# Designing a minibinder against ureidoglycolate hydrolase

The surface covered by this binder is a largely hydrophobic patch on ureidoglycolate hydrolase from Paenibacillus. Several of the target's strands supply nonpolar side chains, while neighbouring loops offer backbone groups for hydrogen bonding. The binder, 68 residues long, meets this surface mainly with its first strand and its helix.

Target sequence: MRELNIHKLKIRTTDDPLFETVARMAKPPQMTSEKSLFAPAYGSFNIADGTVVDLSYLYEPGSDTPWSKPRNRFDRHLFTEELWMVSEGDFYVPFGLCKNPDDPEDIPQPDEIHCFLIRKGDVFVLKPNVWHCGPWPREKGMAVSFYMALSGHRQSASGGNVDYIMKDFAGDWAILPDLDDSGRPL

Starting binder: FKVKPFALEFKNKKSGYLKIVSEDGIVELFDDGKLIYRFKAKSQEEYHQALFTVLMIVKNIVAERAKQ

In silico complex, binder last:
């Protein structure tokens, strides 16, 4: 394995303004009128015309050192949004809006990527062209699971569908969350 | 058990207005304002099942309406 250049990512919450650049949080109804059948929802999931919703379930098993695996490979979807509904576990996850989304050869850069604490029960919609990869579970020994729904052309990257791009950082760069030995933000 | 409440709208020209509301362990799905699914979960496991069920209903409605 080549020697990696590690970039440590500050842990941000979903209240950080940077989260709104990558996702839309589905917030709880805070007032009685927001529970109304006709009140606008705080979150939305746009479904592309002529497509279906692909539903999947992601499970990351528990580990004694869940935050120690460096990440350097990221996915983005060109046209589809990605709904995340966290069913179990808190986790840290790297997201970054692609700077040149119309360039299929564009690659992620370490300084584009921000790390967010996502909590059990969070529901949010990831925007198109957001670099993303697998989570780091927050708790030692605890699994993470969430439902994902994709709207549109994600049905198969192997089938010539251009909605899906996977790229590495340039060189030997990788990221880790900036945590203490107990898995809490520094 | 406790879960964070949320409200989420699914938008599409053909699928119309589908809305999930989750609060106090109750998961509801509205289709253009009409309640079409409601389940009161008694546990975290039942809540996960309700979320999966409501997402499957949305998926099926969207797929059916995409044929039209």
């Amino acid at each position: 394995m080549r020697e990696l250049n590690i970039h440590k990512l500050k842990i941000r919450t979903t209240d950080d303004p940077l989260f709104e650049t990558v996702a839309r949080m589905a917030k709880p109804p805070q007032m009685t009128s927001e529970k109304s059948l006709f009140a606008p929802a705080y979150g939305s999931f746009n479904i592309a015309d002529g497509t279906v919703v692909d539903l999947s379930y992601l499970y990351e098993p528990g580990s004694d050192t869940p935050w120690s695996k460096p990440r350097n490979r990221f996915d983005r979807h060109l046209f589809t949004e990605e709904l995340w509904m966290v069913s179990e576990g808190d986790f840290y996850v790297p997201f970054g809006l692609c700077k040149n989304p119309d360039d299929p050869e564009d690659i992620p850069q370490p300084d584009e990527i921000h790390c967010f604490l996502i909590r059990k029960g969070d529901v949010f919609v990831l925007k198109p062209n957001v670099w993303h990869c697998g989570p780091w579970p927050r708790e030692k020994g605890m699994a993470v699971s969430f439902y994902m729904a994709l709207s549109g052309h994600r049905q198969s990257a192997s089938g010539g569908n251009v909605d899906y791009i996977m790229k590495d950082f340039a060189g030997d760069w990788a990221i880790l969350p900036d945590l203490d030995d107990s898995g809490r933000p520094l | 058990f406790k879960v964070k409440p949320f409200a989420l709208e699914f938008k599409n020209k053909k699928s119309g207005y589908l809305k999930i509301v989750s609060e106090d362990g109750i998961v509801e799905l509205f289709d253009d304002g009409k309640l079409i699914y409601r389940f009161k979960a008694k546990s975290q496991e039942e809540y996960h099942q309700a979320l999966f069920t409501v997402l499957m209903i949305v998926k099926n409605i969207v797929a059916e309406r995409a044929k039209q």

All structures and binding outcomes here come from computational prediction, and none has been measured in an experiment.

In the starting design, the binder's first strand makes backbone hydrogen bonds with target K27, G43, F45 and I47. Its F6, L8 and F10 rest on a patch that includes target L83, M85 and V123. The binder's helix lies against target V53, L55 and Y147, and binder K4 forms a salt bridge with target D122. Substitutions always refer to the binder, and each mutant is built from and compared with the running best, initially the starting design.

## 1. L8I + E23Q

The double substitution L8I + E23Q is predicted to boost binding greatly. Position 8, in the first strand, touches target G43, S44 and L83 as either leucine or isoleucine. Isoleucine is just as hydrophobic, but its β-branched shape favors strand geometry and may fit better. In the second strand, E23 only grazes target P29, whereas the neutral Q23 settles against it, plausibly because a proline ring offers nothing to offset a charge.

Elsewhere, binder K19 gains contact with target Y42, and binder K59 shifts its packing from target V53 to L55. Binder Q44 loses its hydrogen bond to target S87, and binder F52 leaves target L55. Neither substitution can be credited separately, and both enter the running best.

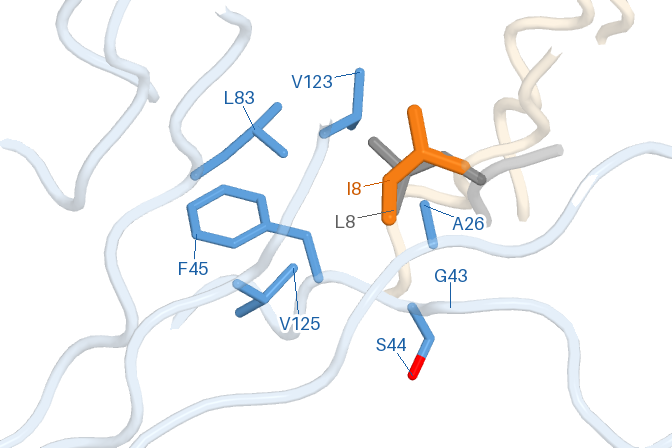
L8I near target G43, S44 and L83, with the old side chain in gray, the new one in orange and target residues in blue. Each close-up shows one of several predicted models, with close polar atoms joined by dashes; a bond that most other predictions lack is treated as absent in the text.

## 2. V62I

With V62I, predicted binding is weaker. This helix position lies against target I47 and V53 before and after the change, so the added carbon finds no new partner. Binder K13 gains a backbone hydrogen bond with target D49, but binder A7 loses contact with target P29, and binder K11 with target S44. Valine may already fill the space, so that a larger residue nudges the binder out of place. V62 stays.

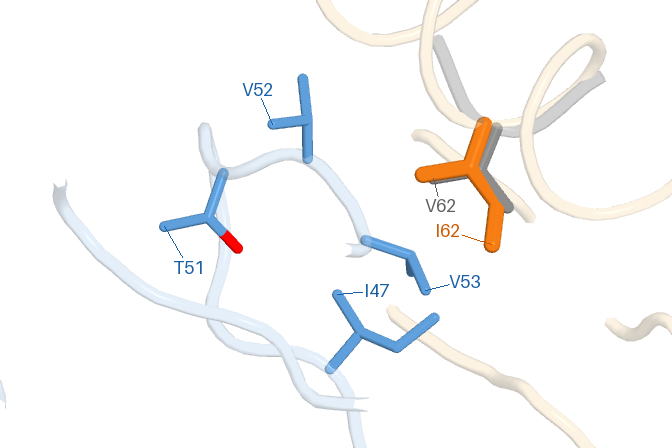
V62I beside target I47, T51 and V53.

## 3. P5I + K11Q

P5I + K11Q is predicted to be severely damaging. In the running best, P5 sits in the loop before the first strand and rests on target P28. Binder K11 touches target S44 and pairs through its backbone with target F45 and I47.

The mutant has no reliable docked structure, so its contacts cannot be read. Glutamine can make the same backbone bonds as lysine, which casts some suspicion on the loss of proline's rigidity, although the two effects are not separated. Both substitutions are dropped.

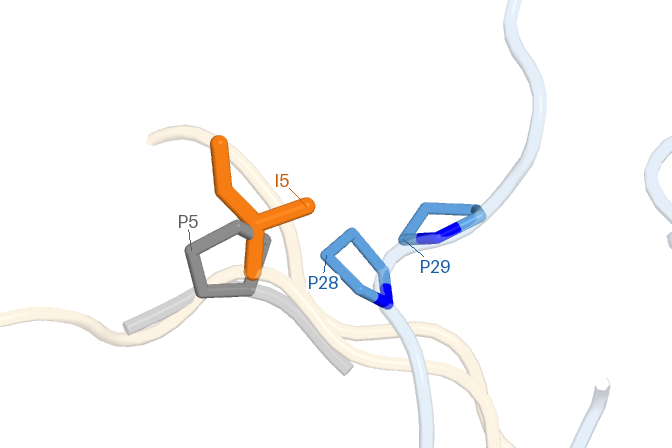
P5I near target P28 and P29, with the mutant overlaid on the earlier design's pose.

## 4. M56E + K59P

Predicted binding falls sharply with M56E + K59P. Both original helix residues contact target L55, and binder K59 also donates a hydrogen bond to the backbone of target V53. The model cannot place the mutant with confidence. Glutamate would bring a charge against a leucine, while proline cannot donate that hydrogen bond and tends to break helices. Either could account for the loss, and the running best is unchanged.

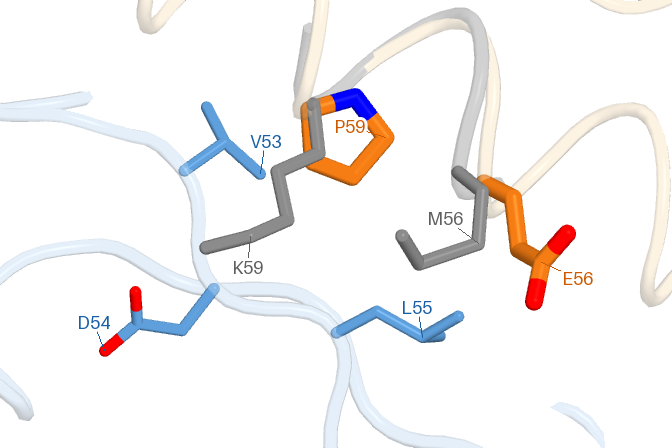
M56E + K59P beside target V53, D54 and L55.

## 5. A7L

A7L is predicted to diminish binding drastically. Binder A7, in the first strand, pairs with the backbone of target K27 and fits against target P29 and Y42. With leucine there, no dependable binding arrangement emerges. Backbone pairing holds this position close to the target, and there is probably too little room for much more than a methyl group. Alanine is retained.

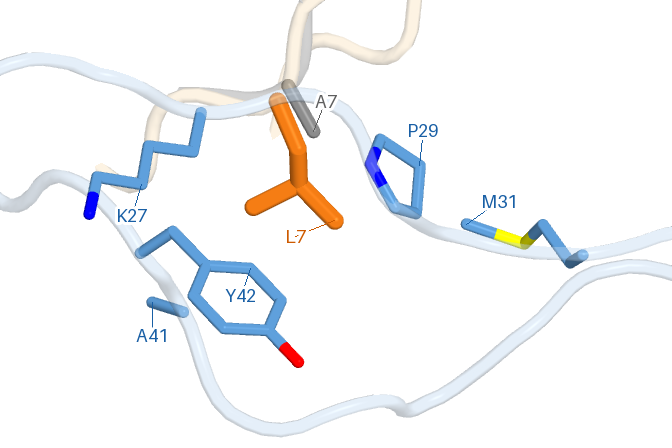
A7L among target K27, P29, A41 and Y42.

## 6. L51F + L55P

For L51F + L55P, predicted binding is far weaker. Binder L51 only brushes target M85, but binder L55, one helical turn along, nestles among target L55, M85 and Y147. The mutant's position on the target is uncertain. Proline would remove much of that hydrophobic contact and distort the helix, making it the likelier cause, though crowding by F51 cannot be excluded. Neither is kept.

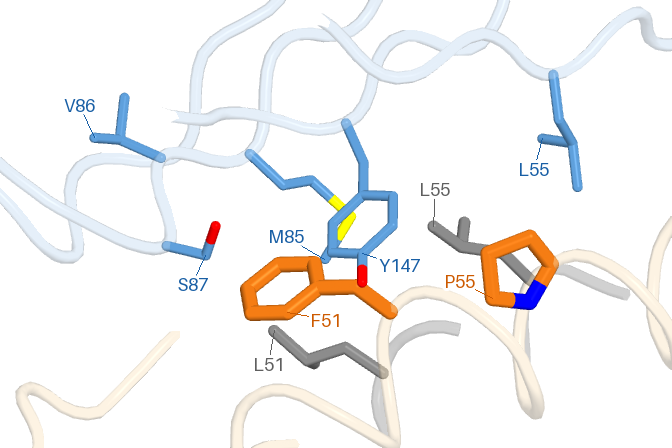
L51F + L55P near target L55, M85 and Y147, with the mutant superimposed on the earlier design's pose.

## 7. K4F + V62N

The combination K4F + V62N is predicted to be highly damaging. Binder K4, in the N-terminal loop, lies against target G121 and pairs its charge with target D122, while binder V62 covers target I47 and V53. No convincing complex is found for the mutant. Phenylalanine cannot form the salt bridge, and asparagine puts a polar amide against nonpolar side chains. Both look like chemical mismatches, and the running best stands.

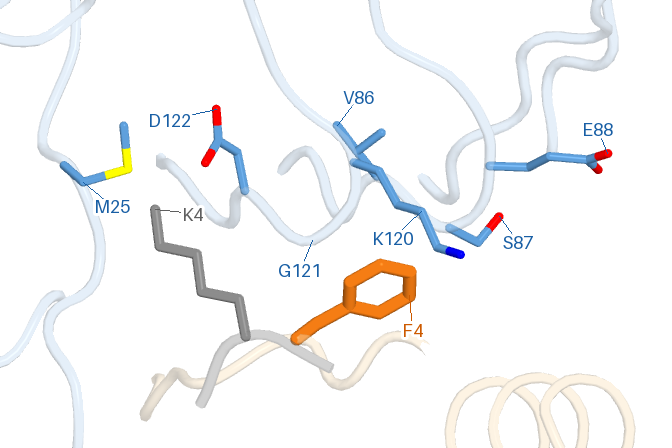
K4F near target K120, G121 and D122, with the mutant placed in the earlier design's pose.

## 8. K11Y + K19Y

K11Y + K19Y is predicted to be advantageous. Binder Y11 keeps the backbone pairing with target F45 and I47 but gives up the lysine's contact with target S44. In the second strand, K19 lies against target F38 and Y42, whereas Y19 has no consistent partner on the target. Binder E9 gains a hydrogen bond to target S44, and a backbone hydrogen bond appears between binder H48 and target Y147.

The tyrosines' own contacts do not explain the improvement. Tyrosine suits β-strands, so the pair may steady the binder's sheet. Both join the running best.

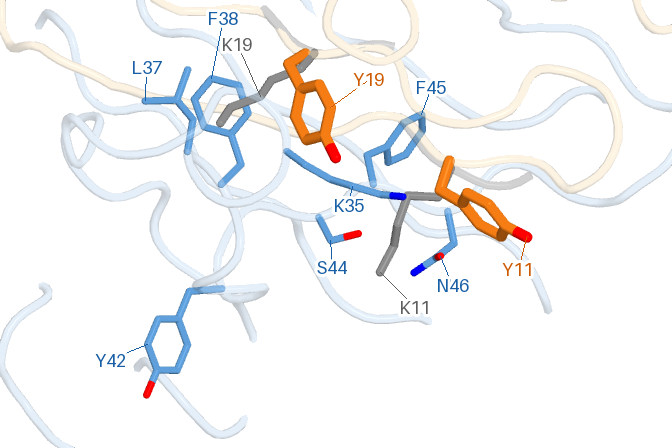
K11Y + K19Y near target F38, Y42, S44 and F45.

## 9. I8Q

Predicted binding becomes much weaker with I8Q. Binder I8 sits against target G43, S44 and L83, in the middle of the first strand's hydrophobic face, and the glutamine mutant cannot be docked reliably. Leucine and isoleucine both support a modelled complex, so the likely problem is polarity: burying an amide costs its hydrogen bonds to water. I8 remains.

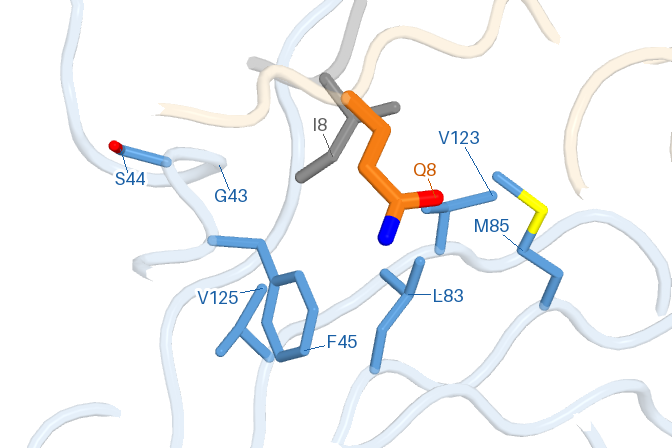
I8Q near target G43, S44, F45 and L83, with the mutant overlaid on the earlier design's pose.

## 10. Y11K + Q23P

Y11K + Q23P is predicted to be tolerated, leaving binding about the same. The restored K11 touches target S44 again and keeps the backbone pairing, while P23 loses the glutamine's contact with target P29. Binder K13 gains a salt bridge with target D49, and binder L18 reaches target F38. In exchange, binder V21 leaves target P29, and the recently gained hydrogen bonds of binder E9 and H48 disappear.

Gains and losses may cancel. Position 11 appears to work mainly through its backbone, and Q23 seems dispensable in this context. The running best keeps Y11 and Q23.

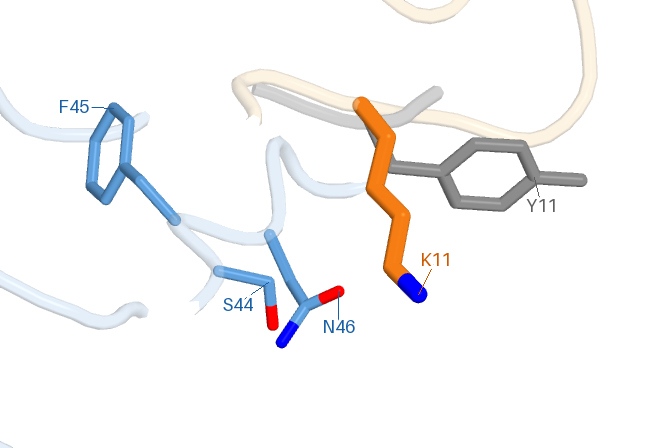
Y11K beside target S44, F45 and N46.

## 11. K4F + V62I

K4F + V62I is predicted to diminish binding severely. The substitutions affect the salt bridge to target D122 and the helix contact with target I47 and V53, and the mutant has no trustworthy docked structure. V62I alone gave a milder predicted loss in an earlier background, and both mutants containing K4F fare very poorly. This points toward losing the lysine as a major cost, although K4F is not tested alone. Both are discarded.

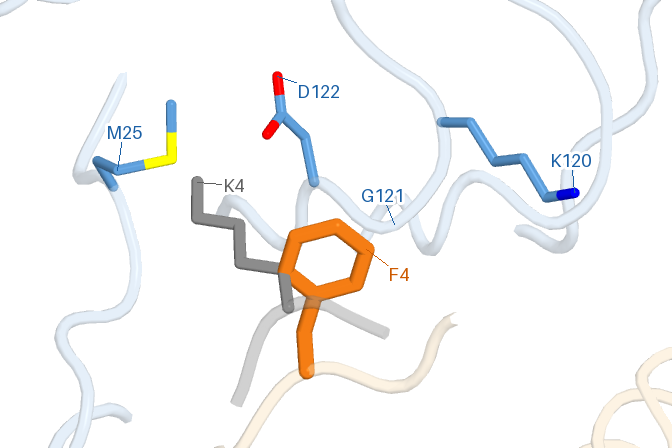
K4F beside target M25, G121 and D122.

## 12. A7E + L55F

With A7E + L55F, predicted binding is greatly weakened. Binder A7 lies close to target K27 and P29, and binder L55 fits among target L55, M85 and Y147. The model leaves the mutant's placement unresolved. Glutamate might seem a good partner for target K27, but the existing bond there is between backbones, and A7L has already suggested that space is tight. Phenylalanine may also overfill the helix site. Neither is carried forward.

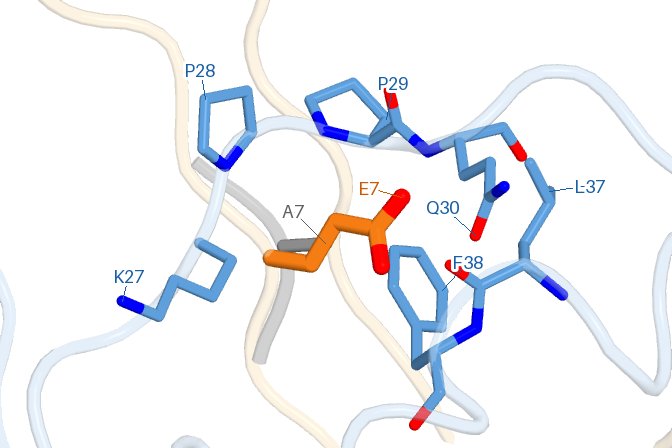
A7E near target K27, P28 and P29, with the mutant superimposed on the earlier design's pose.

## 13. F6R + K59G

The prediction for F6R + K59G is a steep loss of binding. Binder F6, in the first strand, covers target M85 and V123, while binder K59 touches target L55 and bonds to the backbone of target V53. No reliable complex is obtained. Arginine would put a charge on a hydrophobic patch, and glycine would remove the lysine's contacts and loosen the helix. Their shares cannot be separated, and the running best is retained.

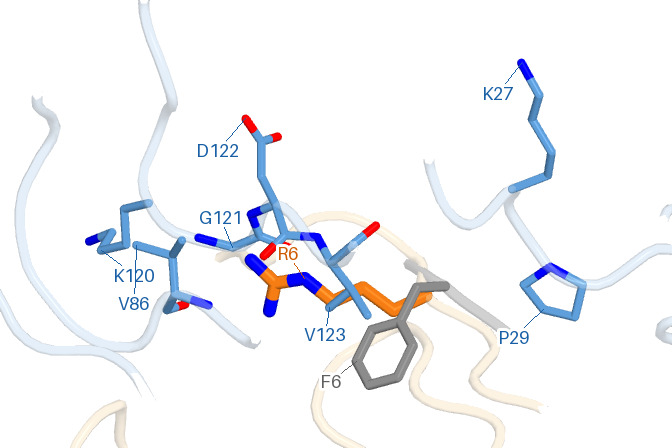
F6R near target G121, D122 and V123, with the mutant placed in the earlier design's pose.

## 14. A66L

A66L is predicted to boost binding. Near the end of the binder's helix, alanine hardly reaches target T51, whereas leucine lies against both G50 and T51 of that target loop. Leucine suits a helix, and its extra length probably covers surface that alanine leaves open at the rim of the interface. This mutant becomes the running best.

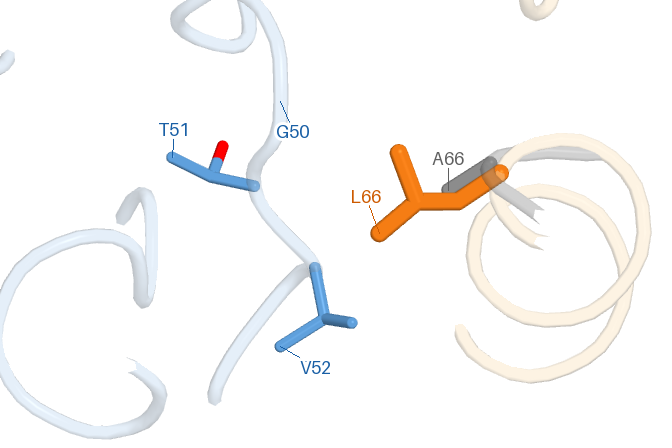
A66L beside target G50, T51 and V52.

## 15. F52A + L66F

Predicted binding is much weaker for F52A + L66F. Binder A52 still touches target Y147, though with a methyl group in place of an aromatic ring. Binder F66 keeps target G50 and T51 and also reaches target I47 and D49. Binder Q44 regains its hydrogen bond to target S87 and binder L51 meets target Y147, but binder K59 loses its bond to the backbone of target V53.

A wider spread of contacts need not mean a better fit. Shrinking one helix residue while enlarging another may leave a gap and tilt the helix. F52 and L66 stay.

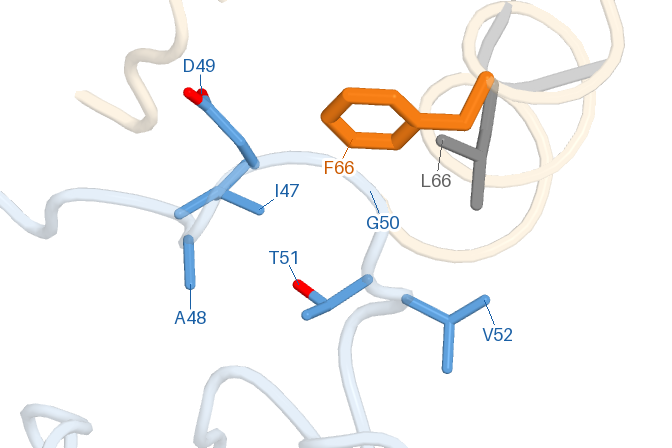
L66F among target I47, D49, G50 and T51.

## 16. F6Q

F6Q is predicted to be strongly damaging. The ring of binder F6 normally rests on target M85 and V123, and without it the model finds no dependable placement. Here the substitution is made alone, so the loss belongs to position 6. Together with the F6R mutant, it suggests that this site needs hydrophobic bulk, which neither a neutral amide nor a charged group supplies. F6 is kept.

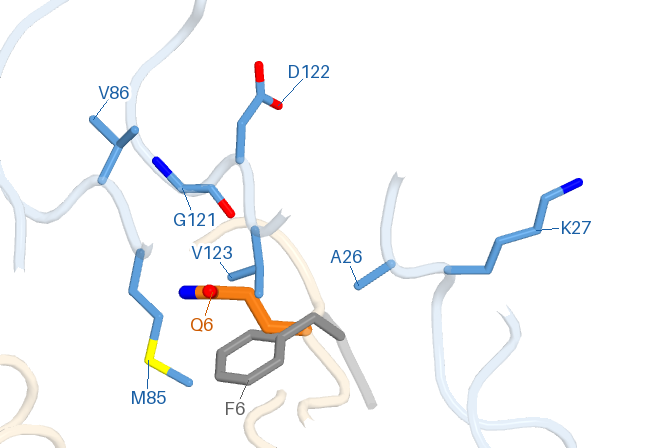
F6Q near target M85 and V123, with the mutant overlaid on the earlier design's pose.

## The resulting design

The best design overall is mutant 14, carrying L8I + K11Y + K19Y + E23Q + A66L. Its predicted binding is far stronger than that of the starting design, and its interface is modelled with confidence.

Final binder: FKVKPFAIEFYNKKSGYLYIVSQDGIVELFDDGKLIYRFKAKSQEEYHQALFTVLMIVKNIVAERLKQ

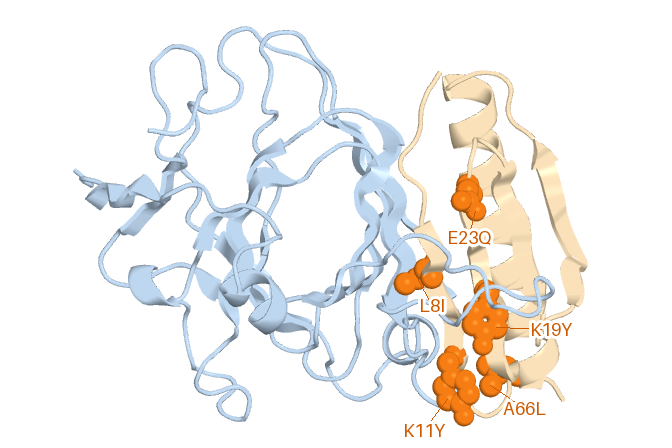
The whole final complex, with the target in pale blue, the binder in pale orange and side chains that differ from the start as orange spheres.

## What this target wants from a binder

The predictions favor a strand that pairs with the backbone of target K27, F45 and I47 and lays hydrophobic side chains on target L83, M85 and V123. Binder F6, I8 and F10 provide that face, although F10 is never varied. Position 7 is best kept small, while position 11 accepts lysine or tyrosine. Paired substitutions also support keeping K4 opposite target D122 and, less clearly, P5 against target P28.

Along the helix, the predictions favor nonpolar residues of the right size: F52 against target Y147, L55 among target L55, M85 and Y147, and V62 against target I47 and V53. M56 and K59 cover target L55, with K59 also bonding to the backbone of target V53. Only positions 62 and 66 are tested alone in this helix, and leucine at 66 adds useful contact with target G50 and T51.

The changes to avoid, according to these models, are polar side chains at binder positions 6 and 8, extra bulk at 7 and 62, and probably proline or glycine within the contacting helix.